Biochemist: The target is a DUF86 domain-containing protein from a Candidatus Bathyarchaeota archaeon, and its site is mostly helical.

Target sequence: MKGVGIMQSREEILNILIDALLEEIAKTTEELREASPSQRQKLRYTLRDLSLALARLLDRLPEETDIEQWWREIERKIPKERVLRIREKALTVKQASKTVKG

Starting binder, a 78-residue minibinder: SSEKEKKIYKELAKKLQDTFEKVLNGDVDADEFYDVAKDVQKEVDKLGDNSDDARAVKALMTAQIITVIILQIYNDNN

This is the structural model for those sequences.
Amino acid sequence: MKGVGIMQSREEILNILIDALLEEIAKTTEELREASPSQRQKLRYTLRDLSLALARLLDRLPEETDIEQWWREIERKIPKERVLRIREKALTVKQASKTVKG
Amino acid sequence: SSEKEKKIYKELAKKLQDTFEKVLNGDVDADEFYDVAKDVQKEVDKLGDNSDDARAVKALMTAQIITVIILQIYNDNN
């Protein structure tokens, strides 16, 4: 009982942090578009650091969580979450992974 | 053994990180990173364990895939 409640509560907190981190990644990526040459390298290091922080949060999801399946389920199931806003921006230009083509 | 597997996971993480940084620098396409990630996933599946090291590699790879997707929109603004 307590373990289950802690696991779900932790997962909810981690998802909030993950959403915030994804928004920071998107913001940093948008800043790269407008960045001067001197700012671009600093922003690239920021993206690297944000990606590493995201990896650490994903690694802290409950141990039984299949991280790859977790990401695919989020990608499919939560179109209106903050994660979806960033993913929709990311996917509109290439090939939307939400729309399975192959 | 776990010592050999730890070395393999270290090498997989390094391969991911090296290619990811090249994408951030604009030196290679996102497609090259996705090919590396696919190879890493295949290697992790082949090892077939649920170790903390395997999980850490999967977490790293997933975070990098997400970042590269976001970066592709920025870079793919023909």

How do they meet?

Structural biologist: Every structure and outcome here is a computed prediction, not an assay result. The binder's third helix lies across target I25, A26, T29, L54, A55 and L58, while its first helix meets target R44, L47 and R48. Each trial mutates the binder and is compared with the best design so far.

Biochemist: In the first trial, is binding preserved with A63P and Y74F?

Structural biologist: No, predicted binding drops sharply, with no reliable pose. Binder A63 sits against target L54 and A55, and binder Y74 against target T29. Proline probably disrupts the third helix, though the lost tyrosine hydroxyl may also matter.

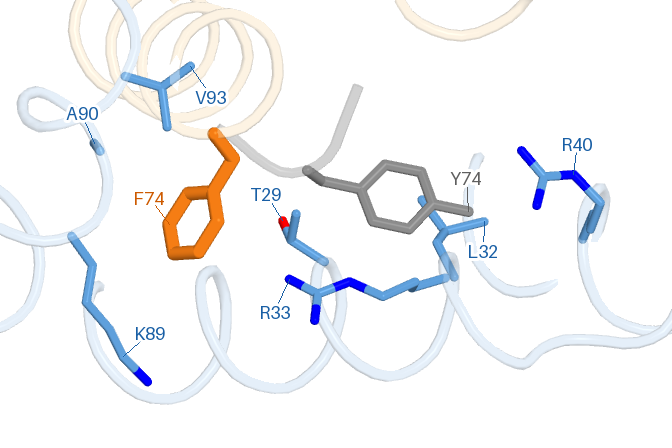
Y74F on the earlier design's pose near target T29 and R33, with the old side chain gray, the new one orange and target residues blue. Here and below, any dashes link polar atoms that lie close in one sampled model; a bond that most other predictions lack is treated as absent in the text.

Biochemist: Evaluate the effect of L60F and I73S on affinity.

Structural biologist: Predicted affinity increases, and both are kept. Binder position 60 trades target A55 for L52, plausibly a better hydrophobic partner for a ring. Binder S73 touches target I78, where isoleucine had no steady contact. Either could be responsible.

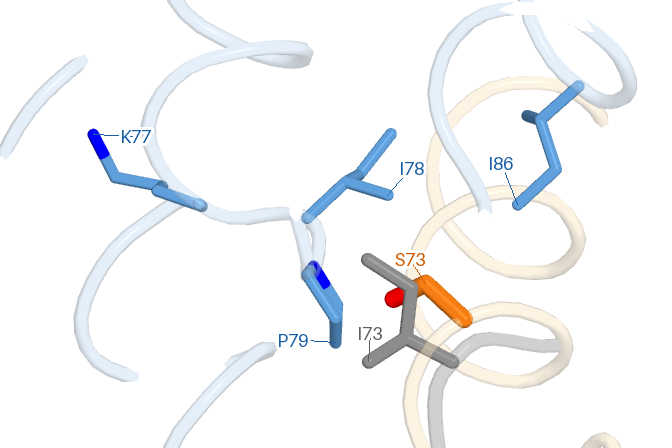
I73S, with the old binder laid onto the new pose, near target I78 and P79.

Biochemist: How do I70V and Y74H affect recognition?

Structural biologist: Predicted recognition suffers, so neither stays. The shorter binder V70 keeps target I25 and A26 but loses T29. Binder H74 touches target T29 and E30, but lacks the tyrosine's hydrogen bonds with target R33 and K77.

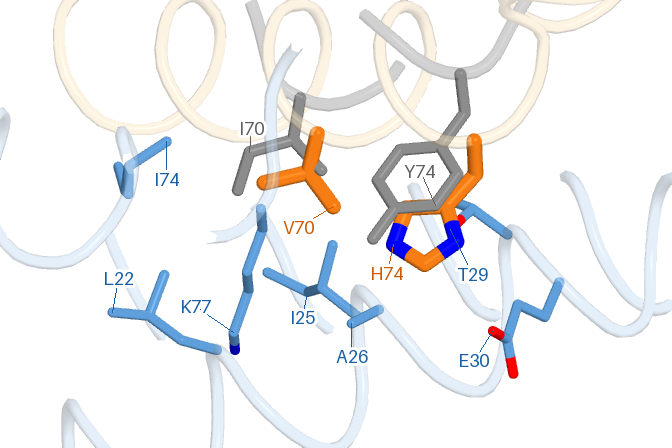
Y74H and I70V near target I25, A26, T29 and E30.

Biochemist: Are I69R and Y74V favourable?

Structural biologist: Yes, the prediction is favourable, and both carry forward. Binder position 69 exchanges packing on target W71 and I86 for a salt bridge with target E75, while binder V74 rests against target T29, E30 and R33. The pose also shifts, moving binder I66 from target I74 to W71, so charge pairing may be only part of the gain.

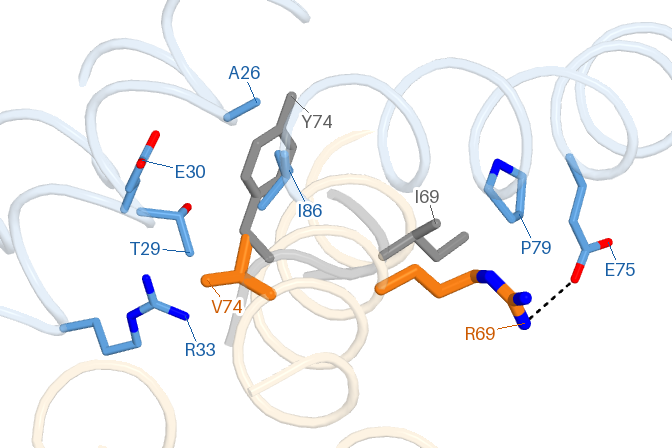
Y74V and I69R near target T29, E30, R33 and E75.

Biochemist: Does binding survive R55M and A59Y?

Structural biologist: No, modelled binding is far weaker, and no dependable pose emerges. Methionine cannot reproduce binder R55's salt bridge to target D59 or its hydrogen bonds to the nearby backbone. Tyrosine may also crowd target L58 and D59, where binder A59 fits.

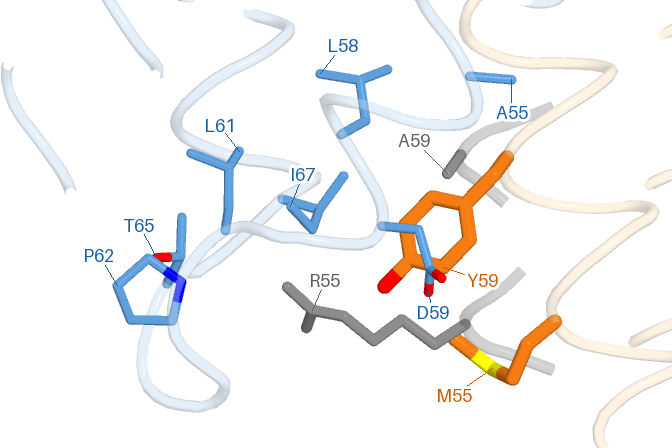
R55M and A59Y near target L58, D59 and L61.

Biochemist: Evaluate A56V with I66L.

Structural biologist: Computed affinity falls steeply, leaving the pose uncertain. Binder A56 only grazes target D59, whereas binder I66 lies against target L54 and W71. Leucine's different branching might fit poorly there, or valine might strain the helix.

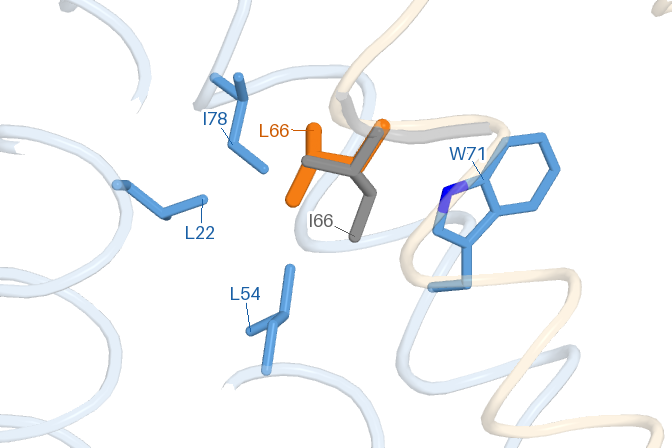
I66L on the earlier design's pose near target L54 and W71.

Biochemist: What happens to recognition with D45S and I70V?

Structural biologist: It is predicted to suffer. Binder position 45 has no steady contact either way, and binder V70 keeps target I25 and A26, so the contacts don't explain it. Both trials containing I70V lose ground, hinting that the larger isoleucine fits better.

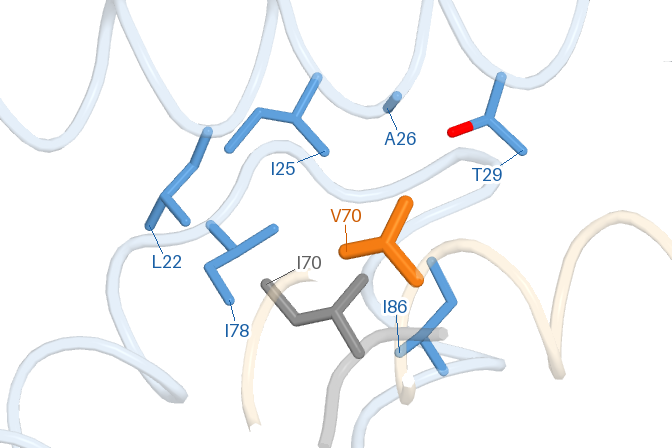
I70V near target I25, A26 and T29.

Biochemist: Is E21D with S73I a favourable change?

Structural biologist: Yes, it is predicted to be, and this becomes the best design so far. Binder D21 gives up the salt bridge to target R48. But the restored binder I73 now packs against target K80 and V83, which serine hardly reached, while binder I70 gains target V83 and binder N77 gains target L84. The added packing probably outweighs the lost charge pair, and the earlier pose shift may explain why isoleucine now finds partners.

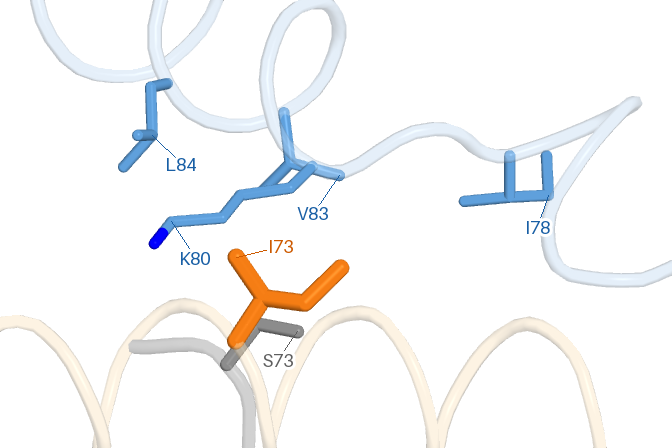
S73I near target K80, V83 and L84.

Biochemist: Is binding preserved with Q41M and D45K?

Structural biologist: No, it is predicted to fall greatly, with no convincing pose. Binder Q41 has no steady contact, and binder D45 lies near the like-charged target E68, so lysine might seem helpful. The contacts leave this loss unexplained.

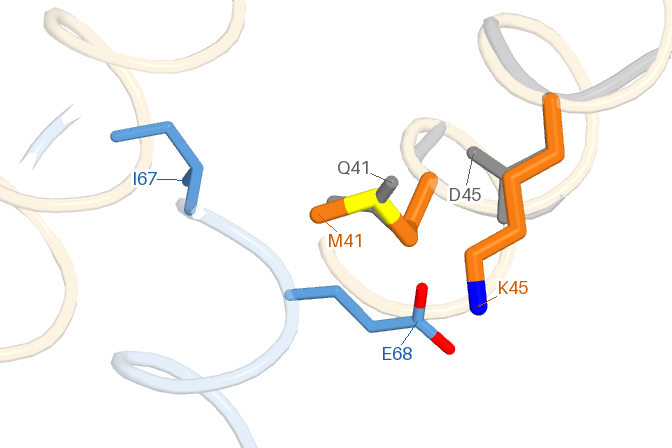
Q41M and D45K on the earlier design's pose near target I67 and E68.

Biochemist: Assess the effect of Y34W and F60Y on affinity.

Structural biologist: Expected affinity decreases sharply. Binder position 34 stays clear of the target, and binder Y60 still meets target L52. However, binder I70 loses target V83 and binder I73 loses target K80. The extra hydroxyl or the bulkier tryptophan may unsettle the helix's placement.

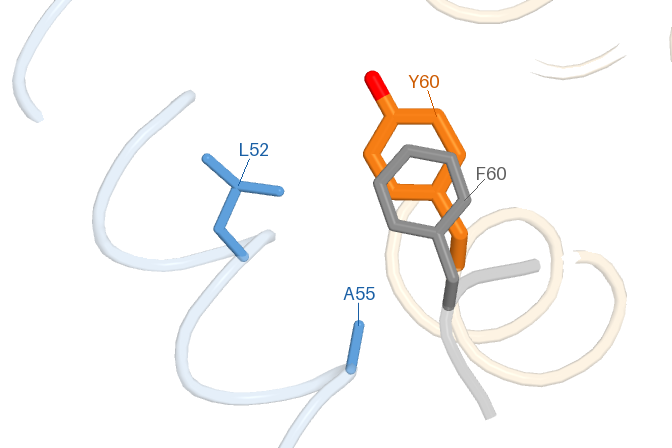
F60Y near target L52 and A55.

Biochemist: How is recognition with K58R and N78R?

Structural biologist: Much poorer in the prediction. Binder K58 brushes target I67 and binder N78 rests on target R33, but neither arginine finds a steady partner. Repulsion from target R33 may contribute. The pose shifts, and binder I65, I70 and I73 all lose packing.

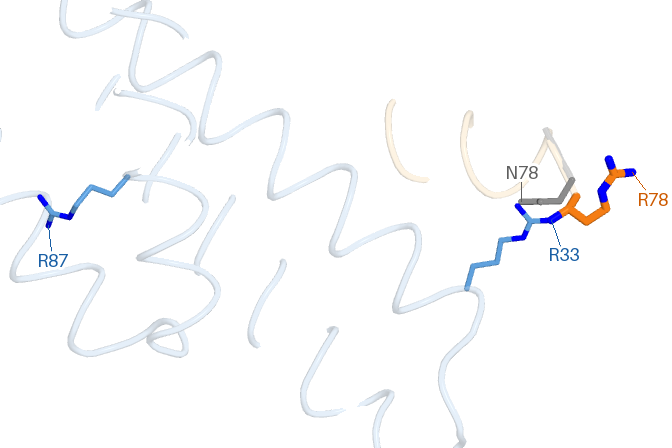
N78R near target R33 and R87.

Biochemist: Are L24N and A56V favourable?

Structural biologist: No, they are predicted to be highly unfavourable, and the binder has no clear placement. Binder L24 packs against target R44 and L47, a largely nonpolar contact that asparagine probably serves poorly. A56V, beside target D59, appears in an earlier large loss too, so it remains suspect.

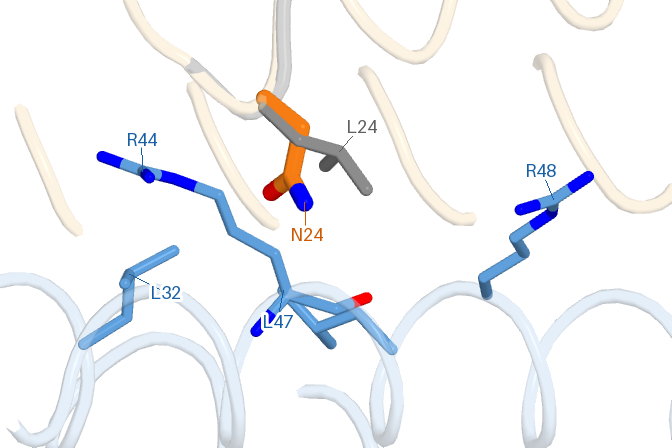
L24N on the earlier design's pose near target R44 and L47.

Biochemist: Does binding hold with K58I and V74Y?

Structural biologist: No, computed binding is greatly reduced, without a trustworthy pose. Binder V74 sits on target T29. Tyrosine occupied that position in earlier designs, so any crowding would be specific to the shifted pose. Alternatively, replacing binder K58, at the interface's edge by target I67, may be the problem.

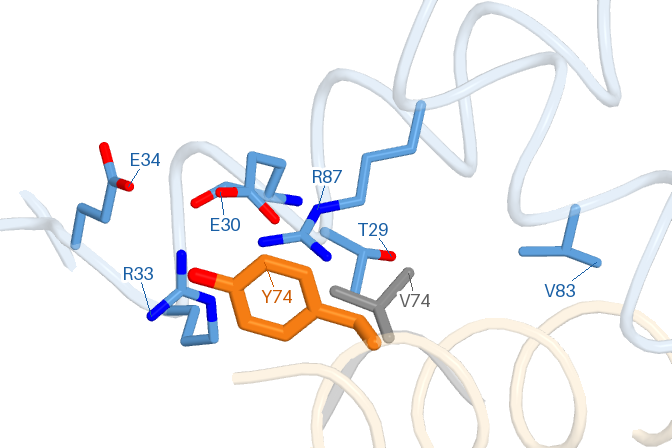
V74Y on the earlier design's pose near target T29, E30 and R33.

Biochemist: Evaluate A59Y with I73L.

Structural biologist: Predicted affinity drops a long way. Binder Y59 keeps target L58 and D59 and adds I67, but binder L73 loses target K80 and only skims P79 and V83. Binder I70 also loses target V83. A gain at one end of the helix apparently cannot offset loosening at the other.

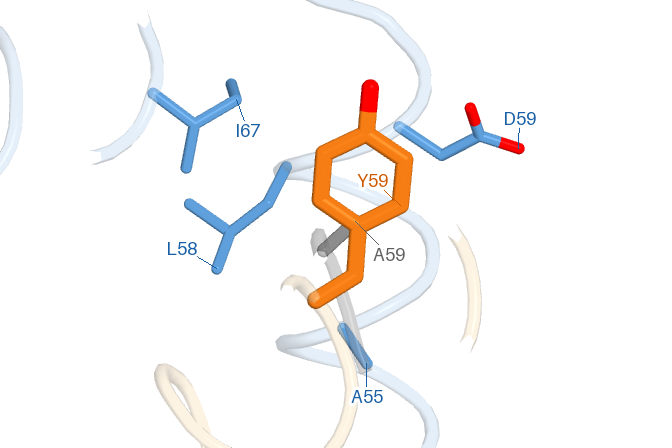
A59Y near target L58, D59 and I67.

Biochemist: What do V74Q and N75E do to recognition?

Structural biologist: Modelled recognition suffers badly, and the pose is unresolved. Glutamine replaces binder V74's compact contact on target T29 with a longer, polar side chain. Binder N75 only just reaches target R33, and there is no sign that glutamate's opposite charge helps.

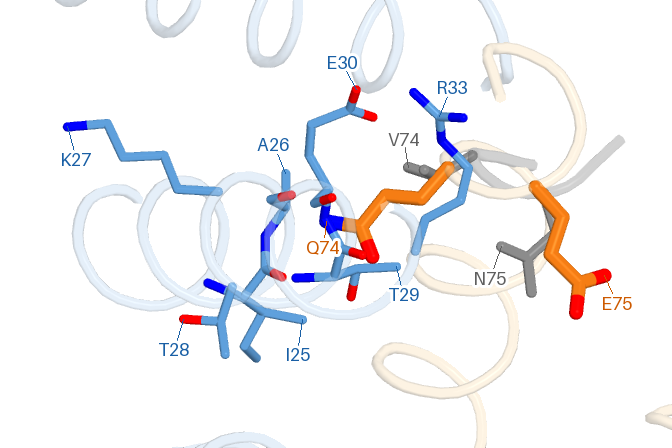
V74Q and N75E on the earlier design's pose near target T29, E30 and R33.

Biochemist: Is K58R with I70L favourable?

Structural biologist: No, strongly unfavourable by prediction. Binder R58 again has no steady contact. Binder L70 retains target I25 but loses A26 and V83, and binder I73 and N77 also lose packing. Isoleucine's shape seems to matter, although K58R could share the blame.

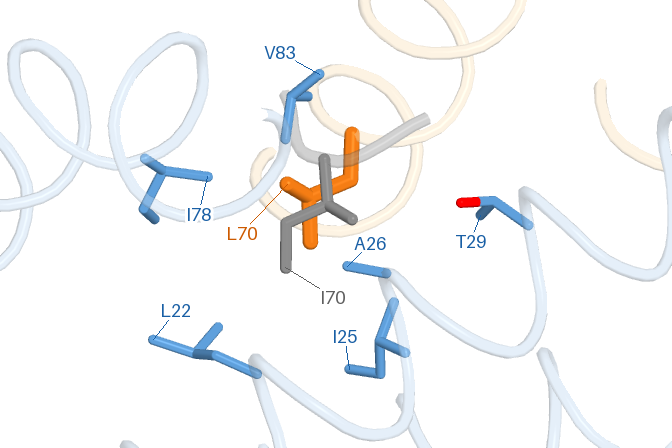
I70L near target I25, A26 and V83.

Biochemist: Is binding preserved with R55E and N77S?

Structural biologist: No, expected binding is far weaker, with no credible pose. Binder R55 by now touches target D59 only lightly, but glutamate would bring like charges together. Serine may also be too short to match binder N77's hydrogen bond to target K80 and packing on L84.

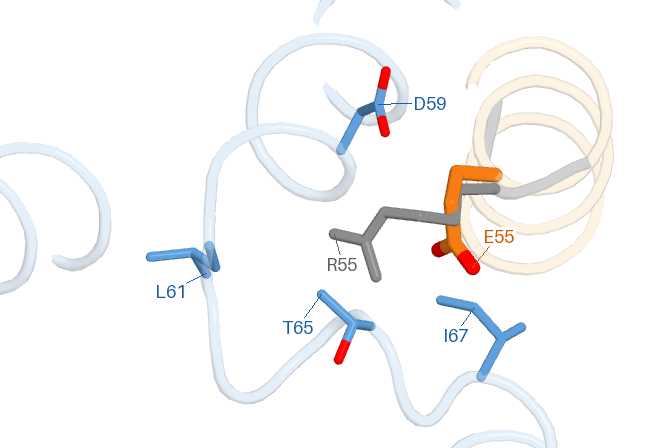
R55E on the earlier design's pose near target D59, L61 and T65.

Biochemist: Evaluate L24Q with A63Q.

Structural biologist: Computed affinity decreases steeply, and no pose is reliable. Both put polar groups into packing contacts, binder L24's with target R44 and L47, and binder A63's with target L54 and A55. The latter spot may also lack room for glutamine.

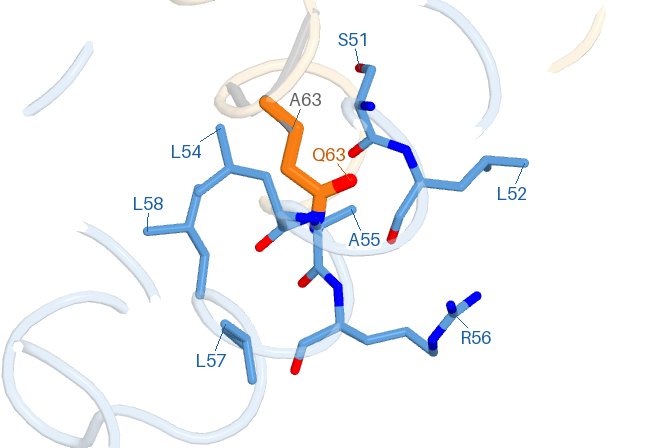
A63Q on the earlier design's pose near target S51, L54 and A55.

Biochemist: Which design is best overall?

Structural biologist: The one from the eighth trial, which differs from the start by E21D, L60F, I69R and Y74V. Its predicted binding is far better, and its modelled interface is confident.

Final sequence: SSEKEKKIYKELAKKLQDTFDKVLNGDVDADEFYDVAKDVQKEVDKLGDNSDDARAVKAFMTAQIITVRILQIVNDNN

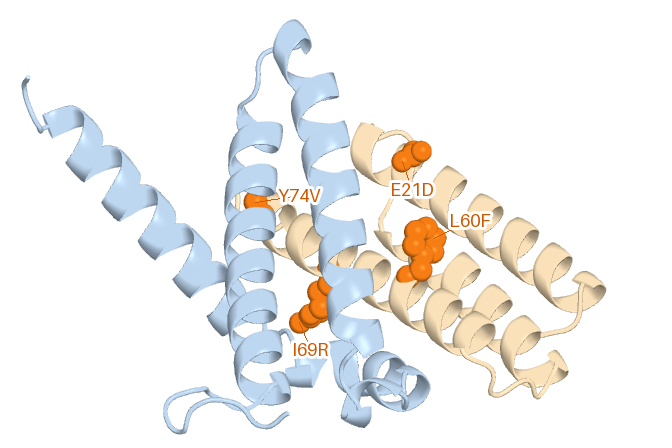
The final complex, with the target pale blue, the binder pale orange and side chains that differ from the start as orange spheres.

Biochemist: So what does this target want from a binder?

Structural biologist: The predictions favour a closely fitting, mostly hydrophobic third helix. That means alanines at binder 59 and 63 against target L58, L54 and A55, phenylalanine at binder 60 on target L52, and valine at binder 74 on target T29. Isoleucines suit binder 66 against target L54 and W70, binder 70 against target I25, A26 and V83, and binder 73 against target K80 and V83.

Around that core, they favour binder L24 on target R44 and L47, binder R69 by target E75, binder R55 near target D59, and binder N77 hydrogen-bonded to target K80. They disfavour proline or bulk at those alanines, polar replacements for binder L24 or V74, and even conservative swaps of the isoleucines in this pose. Because the mutations come in pairs, each single-position preference remains an inference.